The starting design is a 64-residue minibinder with two helices, modelled against the CSON007780 protein of Culicoides.

Target: MKHFNQIIFLAILIVFETHQINAKIILEDVKTETNNEYCEVKNDIKHADGKISIAVDTNLKVDLDEHTYISALLSNKFGDKYEPLIRLEPIAFCKYINVEKKPAILRLALMMLKSFGEVPEQCPIKKGKYYVKDIELDDSLMIPMMPSGSFHLEFLVQKKEGNEMKLISKTDIKASIDQPE

Starting design: MSKKEKKKKKKKKLKIALAFFQALFPILLQAIIKNGGNPEELEEALELYGEGFEELMEEFEASQ

This is the structural model for those sequences.
């Protein structure tokens, strides 16, 4: 029963990948704010020739420990205002990466990103250089479930010091999904 | 907010979460190709992708 449902779900995913849905991603803005005491981040995101190319370079100036938190907020535009849709409450990154059995989503992300560069795989995260490059996405992605609209993704990395959360980096991505007629 | 409107918003959130998860698949394929296209690595990656899908659906069901 469990294996049968898994086969059906995988077959559905394969069908989605083989059916073309000509939704177009339009990248509108990418901004990165960093606390220069902790890091420097360079995002090189290009949209040309029907492709979105992604490269990220990070120079981490200090070791990061168990007080490092990651959060995210996806918002959708209604009228003139972005309203929250999906929020990832702050998670202590080191608690997830330092365990023997990581969540499958995290294991998947690490497996994928390691092919494109050098990424943190354990805590403490040692100071130094990390990067990913040569990730390419077709701007006509098969995103059958994504509604047309304008979206704002906010990705936040913070350090907890006492009762205060200090910024390490913040990335804001604005994009729209334009469904074909 | 009515019961019908809450159900519609949950469906929209699920659709968006599935869309983000689906978008990982082309990146996964690129990663396998960069590693030489090893069929064994592809099989392991697809199994992990399936596990990730199950985790996503379990989180969504728990939030109902």
């Amino acid at each position: 029963m469990k294996h049968f449902n898994q086969i059906i779900f995988l077959a559905i995913l394969i069908v989605f990948e083989t059916h073309q849905i000509n939704a177009k991603i339009i990248l509108e803005d990418v901004k990165t704010e960093t606390n220069n005491e902790y890091c420097e981040v360079k995002n090189d995101i290009k949209h040309a020739d029907g492709k979105i190319s992604i490269a990220v370079d990070t120079n981490l100036k200090v070791d990061l420990d168990e007080h490092t938190y990651i959060s995210a907020l996806l918002s959708n535009k209604f009228g003139d205002k972005y309203e929250p849709l999906i929020r990832l409450e702050p998670i202590a990154f080191c608690k997830y990466i330092n365990v023997e059995k990581k969540p499958a989503i995290l294991r998947l992300a690490l497996m994928m990103l390691k092919s494109f560069g050098e990424v943190p795989e354990q805590c403490p995260i040692k100071k130094g250089k990390y990067y990913v490059k040569d990730i390419e996405l077709d701007d006509s992605l098969m995103i059958p479930m994504m509604p047309s609209g304008s979206f704002h993704l906010e990705f936040l990395v913070q350090k907890k010091e006492g009762n205060e959360m200090k910024l390490i980096s913040k990335t804001d991505i604005k994009a729209s999904i334009d469904q074909p007629e | 907010m009515s019961k019908k409107e809450k159900k519609k918003k949950k469906k929209k959130k699920l659709k968006i979460a599935l869309a983000f998860f689906q978008a990982l698949f082309p990146i996964l394929l690129q990663a396998i190709i960069k590693n030489g296209g090893n069929p064994e690595e592809l099989e392991e990656a697809l199994e992990l992708y399936g596990e990730g899908f199950e985790e996503l659906m379990e989180e969504f069901e728990a939030s109902q």

Binder helix 1 runs along a largely hydrophobic surface, from the target's L74, L85 and M146 to its M112 and F116. Helix 2 lies against the target's helical stretch from A104 to M111.

All structures and effects described here are predictions from a structural model and have not been verified by measurement. Each mutant is compared with the parent sequence, the best design so far, and its swaps are discarded unless it becomes the new parent. Swaps always refer to binder residues.

## Mutant 1

Problem: What does A17→S/F25→L do, with both swaps in helix 1?

Solution: Predicted affinity decreases sharply. In the parent, A17 only grazes the target's I86 and F25 its E17, yet the mutant has no reliable binding pose. Such faint contacts do not explain the loss.

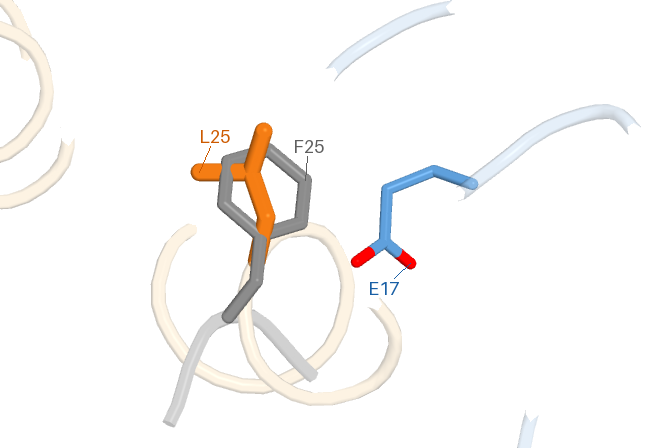
F25→L near the target's E17, overlaid on the parent's pose, with the old side chain gray, the new one orange and target residues blue. Only one of the repeated predictions is pictured each time, with dashes for its possible hydrogen bonds; a bond that most other predictions lack is treated as absent in the text.

## Mutant 2

Problem: How does E51→W in helix 2 affect the design?

Solution: The mutant is expected to be a much weaker binder. E51 forms a salt bridge with the target's R107, whereas tryptophan merely brushes its A104. The ring apparently finds little to replace the charge pair.

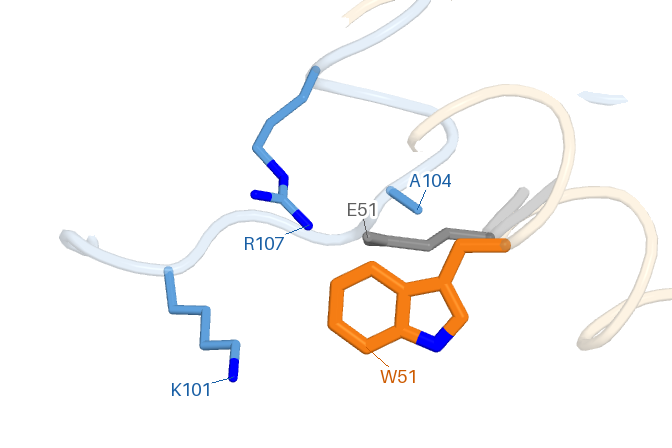
E51→W with the target's K101, A104 and R107.

## Mutant 3

Problem: What follows from I16→K/Q30→Y in helix 1?

Solution: Predicted affinity drops steeply, and the model cannot place the binder with confidence. In the parent, I16 nestles against the target's I86, M146 and P147, while Q30 meets its F116 and hydrogen-bonds to its E136 backbone. A charge in the hydrophobic patch could be costly, as could losing that bond.

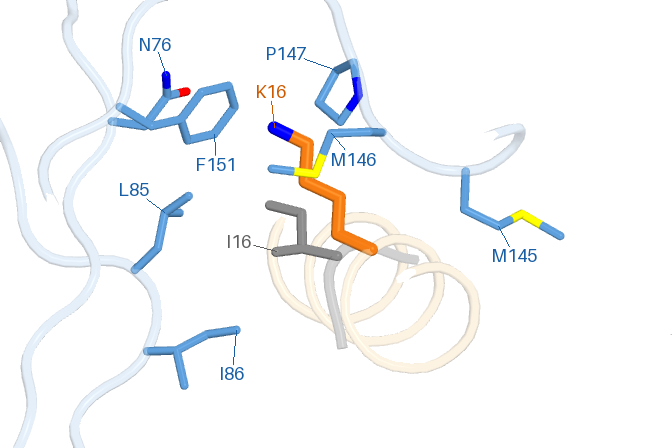
I16→K overlaid on the parent's pose, near the target's I86, M146 and P147.

## Mutant 4

Problem: What happens with F25→W/L28→Y, which enlarges two helix 1 side chains?

Solution: A far weaker binder is expected, with no dependable pose. The parent's L28 rests on the target's L108 and M112, while F25 hardly reaches its E17. Crowding is plausible, but either swap could be responsible.

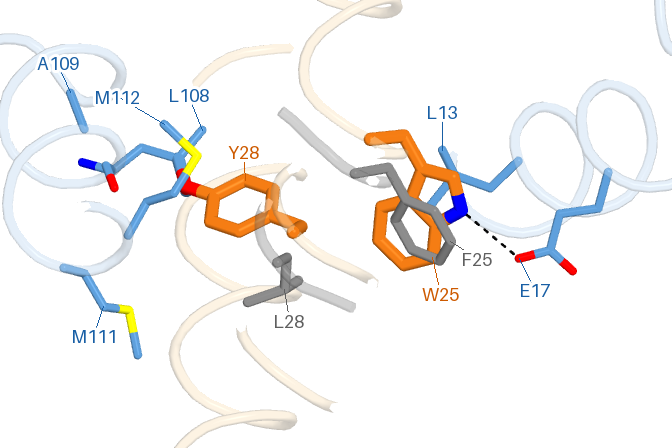
F25→W/L28→Y with the target's E17, L108 and M112.

## Mutant 5

Problem: What is the effect of P26→V, within helix 1?

Solution: Predicted affinity increases, and this mutant becomes the parent sequence. Proline grazes the target's L141, and valine just as lightly its M142, but the whole pose shifts. Binder L24 gains the target's L108 and A109, and F25 also reaches L108. Meanwhile Q30 loses the target's F116 and E136 backbone, and K34 leaves its S115.

Proline lacks the backbone NH needed for helical hydrogen bonding, so replacing it may let the helix settle into a better fit.

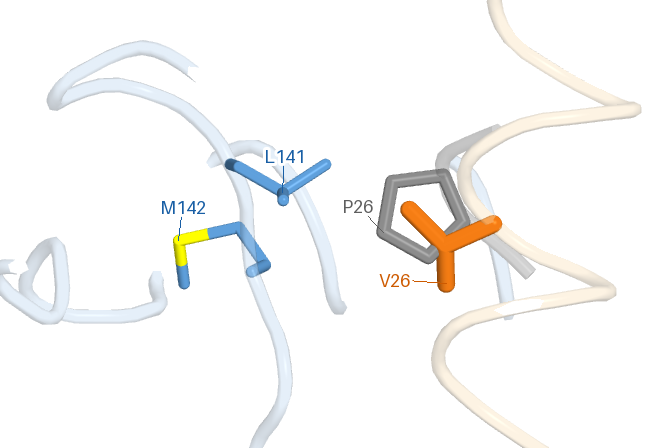
P26→V near the target's L141 and M142, with the old binder overlaid on the new pose.

## Mutant 6

Problem: How does the design respond to A45→D in helix 2?

Solution: Predicted affinity decreases greatly. A45 sits at the fringe of the target's L108 and M111, and with aspartate no convincing pose emerges. A negative charge probably fits poorly beside these nonpolar side chains.

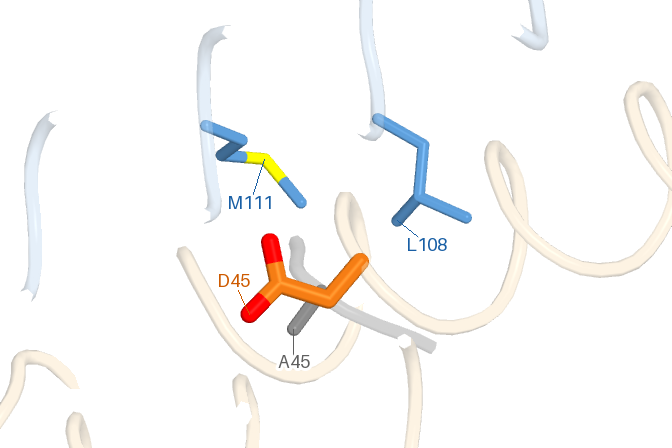
A45→D with the target's L108 and M111.

## Mutant 7

Problem: What comes of F25→Y/L48→F, one swap in each helix?

Solution: This is expected to be a much weaker binder, and its placement is uncertain. In the parent, both residues lean on the target's L108, and L48 also meets its A104 and R107. The bulkier side chains may not fit there, though their effects cannot be separated.

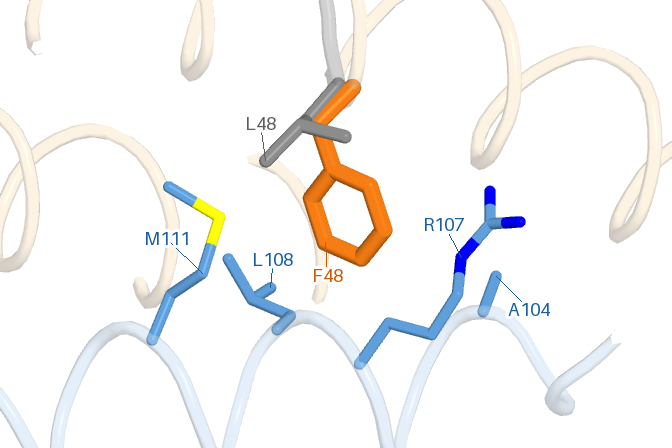
L48→F with the target's A104, R107, L108 and M111.

## Mutant 8

Problem: How does A19→F/Q30→L in helix 1 fare?

Solution: Predicted affinity decreases. A19 lies against the target's M145 and M146, whereas phenylalanine keeps M146 but trades M145 for I143. Position 30 skims the target's L141 before and after. Binder F20 loses the target's L74 and binder L46 loses its F9, suggesting that the new ring may disturb the wider fit.

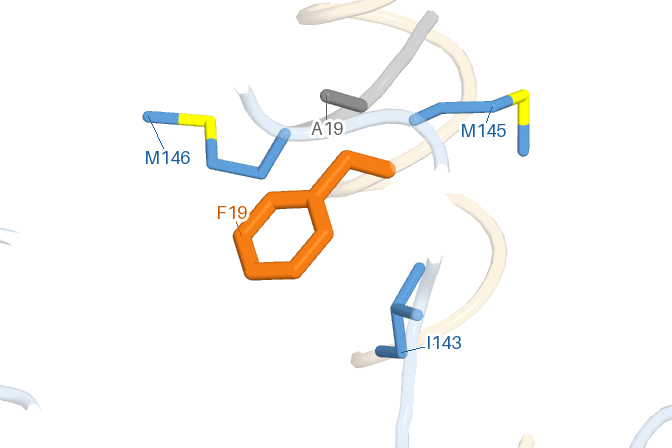
A19→F with the target's I143, M145 and M146.

## Mutant 9

Problem: What does I16→M in helix 1 do?

Solution: The mutant is expected to be a far weaker binder. Isoleucine contacts the target's I86 and P147; methionine keeps P147 but leaves I86 for N76, L85 and F151. Binder K12 and K13 gain the target's F78, and K13 forms a salt bridge with its E83.

However, binder A19 loses the target's M145, and L24 loses its L108 and A109. The longer side chain seems to favor one end of the helix at the expense of the middle.

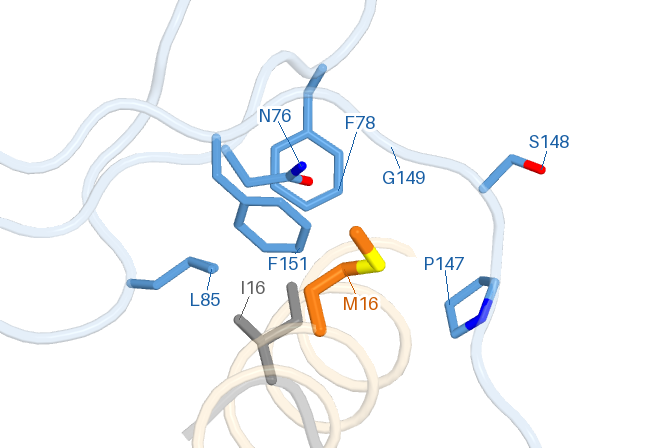
I16→M with the target's N76, L85, P147 and F151.

## Mutant 10

Problem: What results from L24→I/A31→G in helix 1?

Solution: A stronger binder is expected, and both swaps enter the parent sequence. Like leucine, I24 contacts the target's L108, A109 and M112. A31 rests on the target's F116, while glycine only skims F116 and S115. Binder V26 now lies against the target's L141, and N35 hydrogen-bonds to its S115 backbone. Removing a methyl group may allow a closer approach, but neither swap is tested alone.

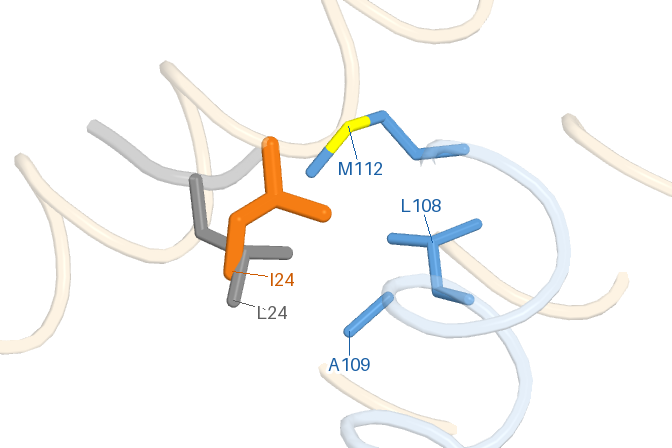
L24→I with the target's L108, A109 and M112.

## Mutant 11

Problem: What happens when A23→M/G52→H adds bulk to both helices?

Solution: Predicted affinity falls by a wide margin. A23 has no consistent target contact, and G52 only grazes the target's A104 and I105. Methionine reaches the target's I143 and histidine presses on its I105, while binder E55 loses its contact with P103. The added bulk may prop the surfaces apart.

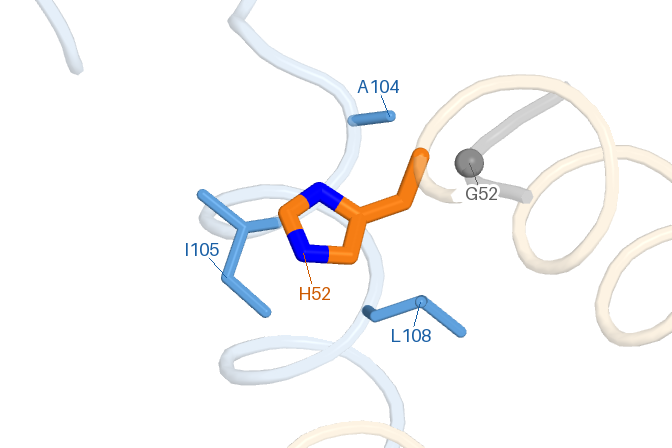
G52→H with the target's A104, I105 and L108.

## Mutant 12

Problem: How does F21→N/Q30→R in helix 1 change the design?

Solution: Predicted affinity increases, making this the new parent sequence. Q30 only brushes the target's E136 and L141, but arginine forms a salt bridge with its D138 and a hydrogen bond to its S140. A long, positive side chain appears to suit this acidic loop.

N21 keeps phenylalanine's contact with the target's I105 but gives up L108. Binder I24 gains I105, while F25 loses the target's L108 and E55 its P103. The swaps' separate shares are unresolved here.

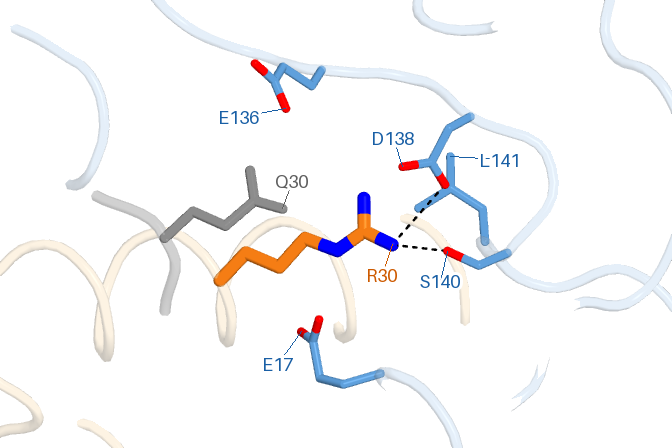
Q30→R with the target's E136, D138, S140 and L141.

## Mutant 13

Problem: What is the outcome of L48→N in helix 2?

Solution: A much weaker binder is expected, and no trustworthy pose remains. L48 lies on the target's R107 and L108. Asparagine is similar in size but polar, so this spot probably needs hydrophobic packing.

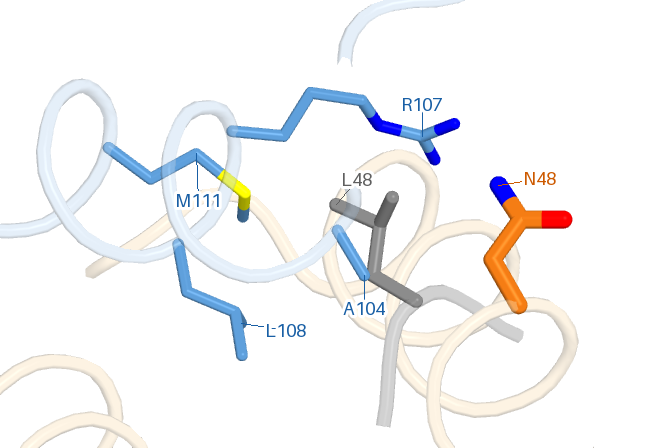
L48→N with the target's A104, R107, L108 and M111.

## Mutant 14

Problem: What do the two helix 1 tyrosines of A19→Y/N21→Y do?

Solution: Predicted affinity decreases sharply. Y19 adds the target's I143 to alanine's M145 and M146. Y21 adds the target's L108 to asparagine's I105, and binder F25 regains L108. Yet binder K12, L18 and I24 lose the target's P147, M145 and I105, respectively. As in mutant 8, a ring at position 19 accompanies losses elsewhere, though again with a second swap.

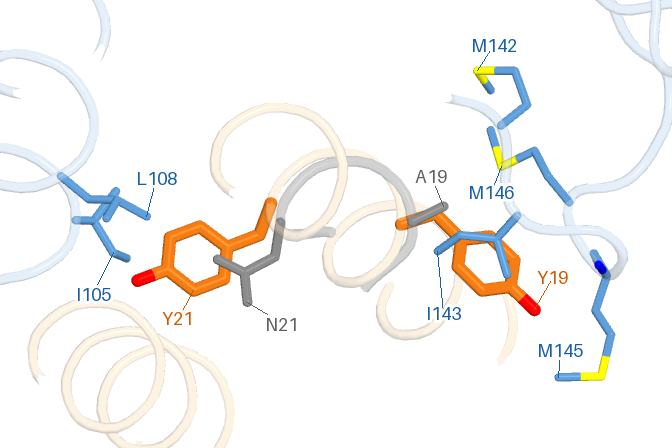
A19→Y/N21→Y with the target's I105, L108, I143, M145 and M146.

## Mutant 15

Problem: How does K12→I/E43→D, one swap per helix, compare with the parent?

Solution: Predicted affinity is essentially unchanged, so the parent stays. K12 hydrogen-bonds to the target's N76 and rests on its P147, while isoleucine only grazes P147. Position 43 has no lasting target contact either way. The hydrogen bond therefore seems to contribute little.

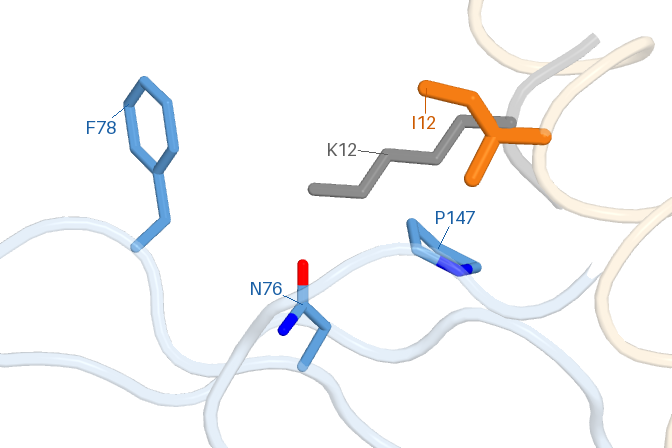
K12→I with the target's N76, F78 and P147.

## Mutant 16

Problem: What does F20→Y do by adding a hydroxyl in helix 1?

Solution: The mutant is expected to be a far weaker binder, with no well-defined pose. F20 sits against the target's L74, where the hydroxyl may lack room or a hydrogen-bonding partner.

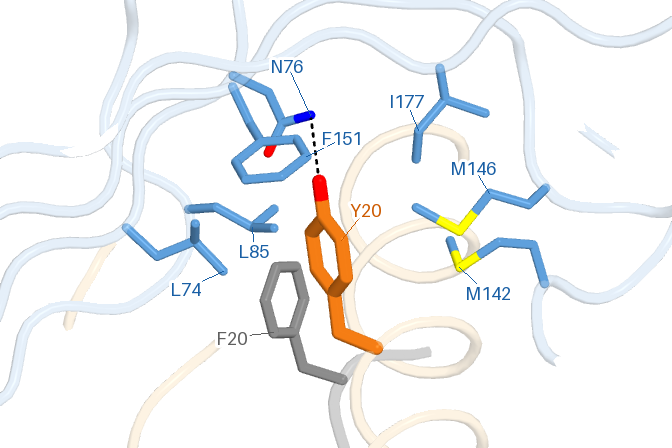
F20→Y with the target's L74, L85, M146 and F151.

## Mutant 17

Problem: What follows from R30→L in helix 1?

Solution: Predicted affinity decreases greatly. The salt bridge to the target's D138 and the hydrogen bond to its S140 vanish, leaving leucine brushing its E136. Binder L28 also loses the target's L108. This lone swap shows that arginine matters in this parent, probably through those polar bonds.

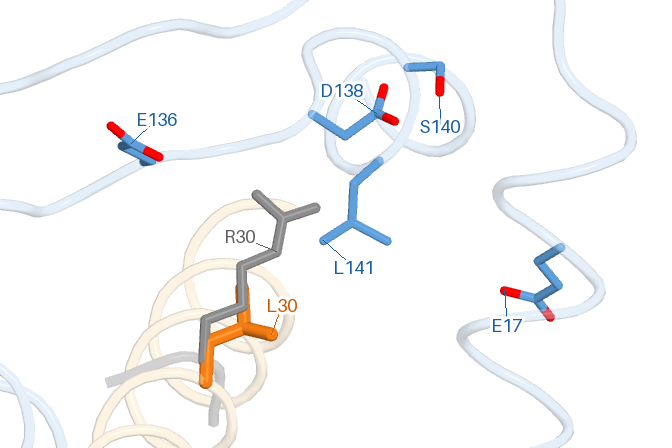
R30→L with the target's E136, D138 and S140.

## Mutant 18

Problem: How does E55→L in helix 2 turn out?

Solution: A much weaker binder is expected. E55 touches the target's A104 and hydrogen-bonds to its backbone, whereas leucine makes no lasting contact. Binder N21 and I24 also lose the target's I105, suggesting that the glutamate anchors the surrounding interface.

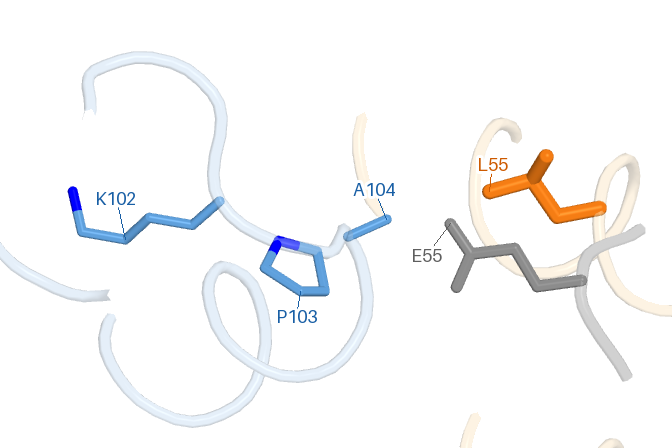
E55→L with the target's K102, P103 and A104.

## What this target wants

The best design is mutant 12, carrying F21→N/L24→I/P26→V/Q30→R/A31→G. Its interface is modelled with confidence, and it is expected to be a far stronger binder than the starting design.

Final design: MSKKEKKKKKKKKLKIALAFNQAIFVILLRGIIKNGGNPEELEEALELYGEGFEELMEEFEASQ

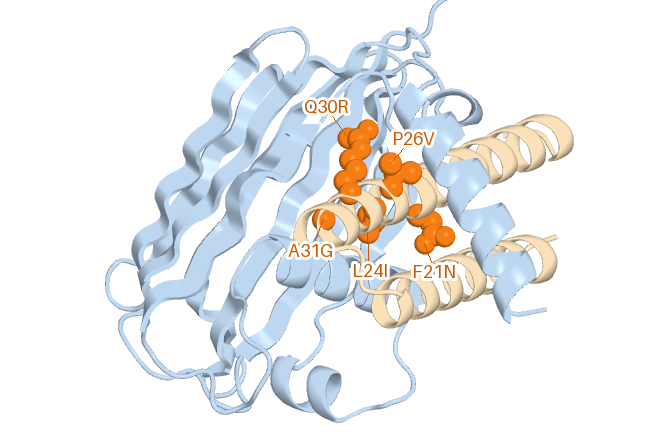
The final complex, with the target pale blue, the binder pale orange and side chains that differ from the start as orange spheres.

The predictions favor a closely fitted hydrophobic face. Binder I16 and F20 cover the target's patch around L74, L85 and P147, while I24, I27, L28 and L48 cover its helical surface from I105 to F116. Even the conservative swaps I16→M and F20→Y sharply reduce predicted affinity. Valine is favored over proline at binder position 26.

Around that face, the predictions favor specific polar partners: R30 for the target's D138 and S140, E51 for its R107, and E55 for its A104 backbone. The binder's K12 looks more replaceable.

They disfavor hydrophobic replacements for those three anchors, a negative charge at binder position 45 and asparagine at 48. Small residues look safest at 19, 23, 31 and 52, and phenylalanine at 25, although that evidence comes only from paired swaps.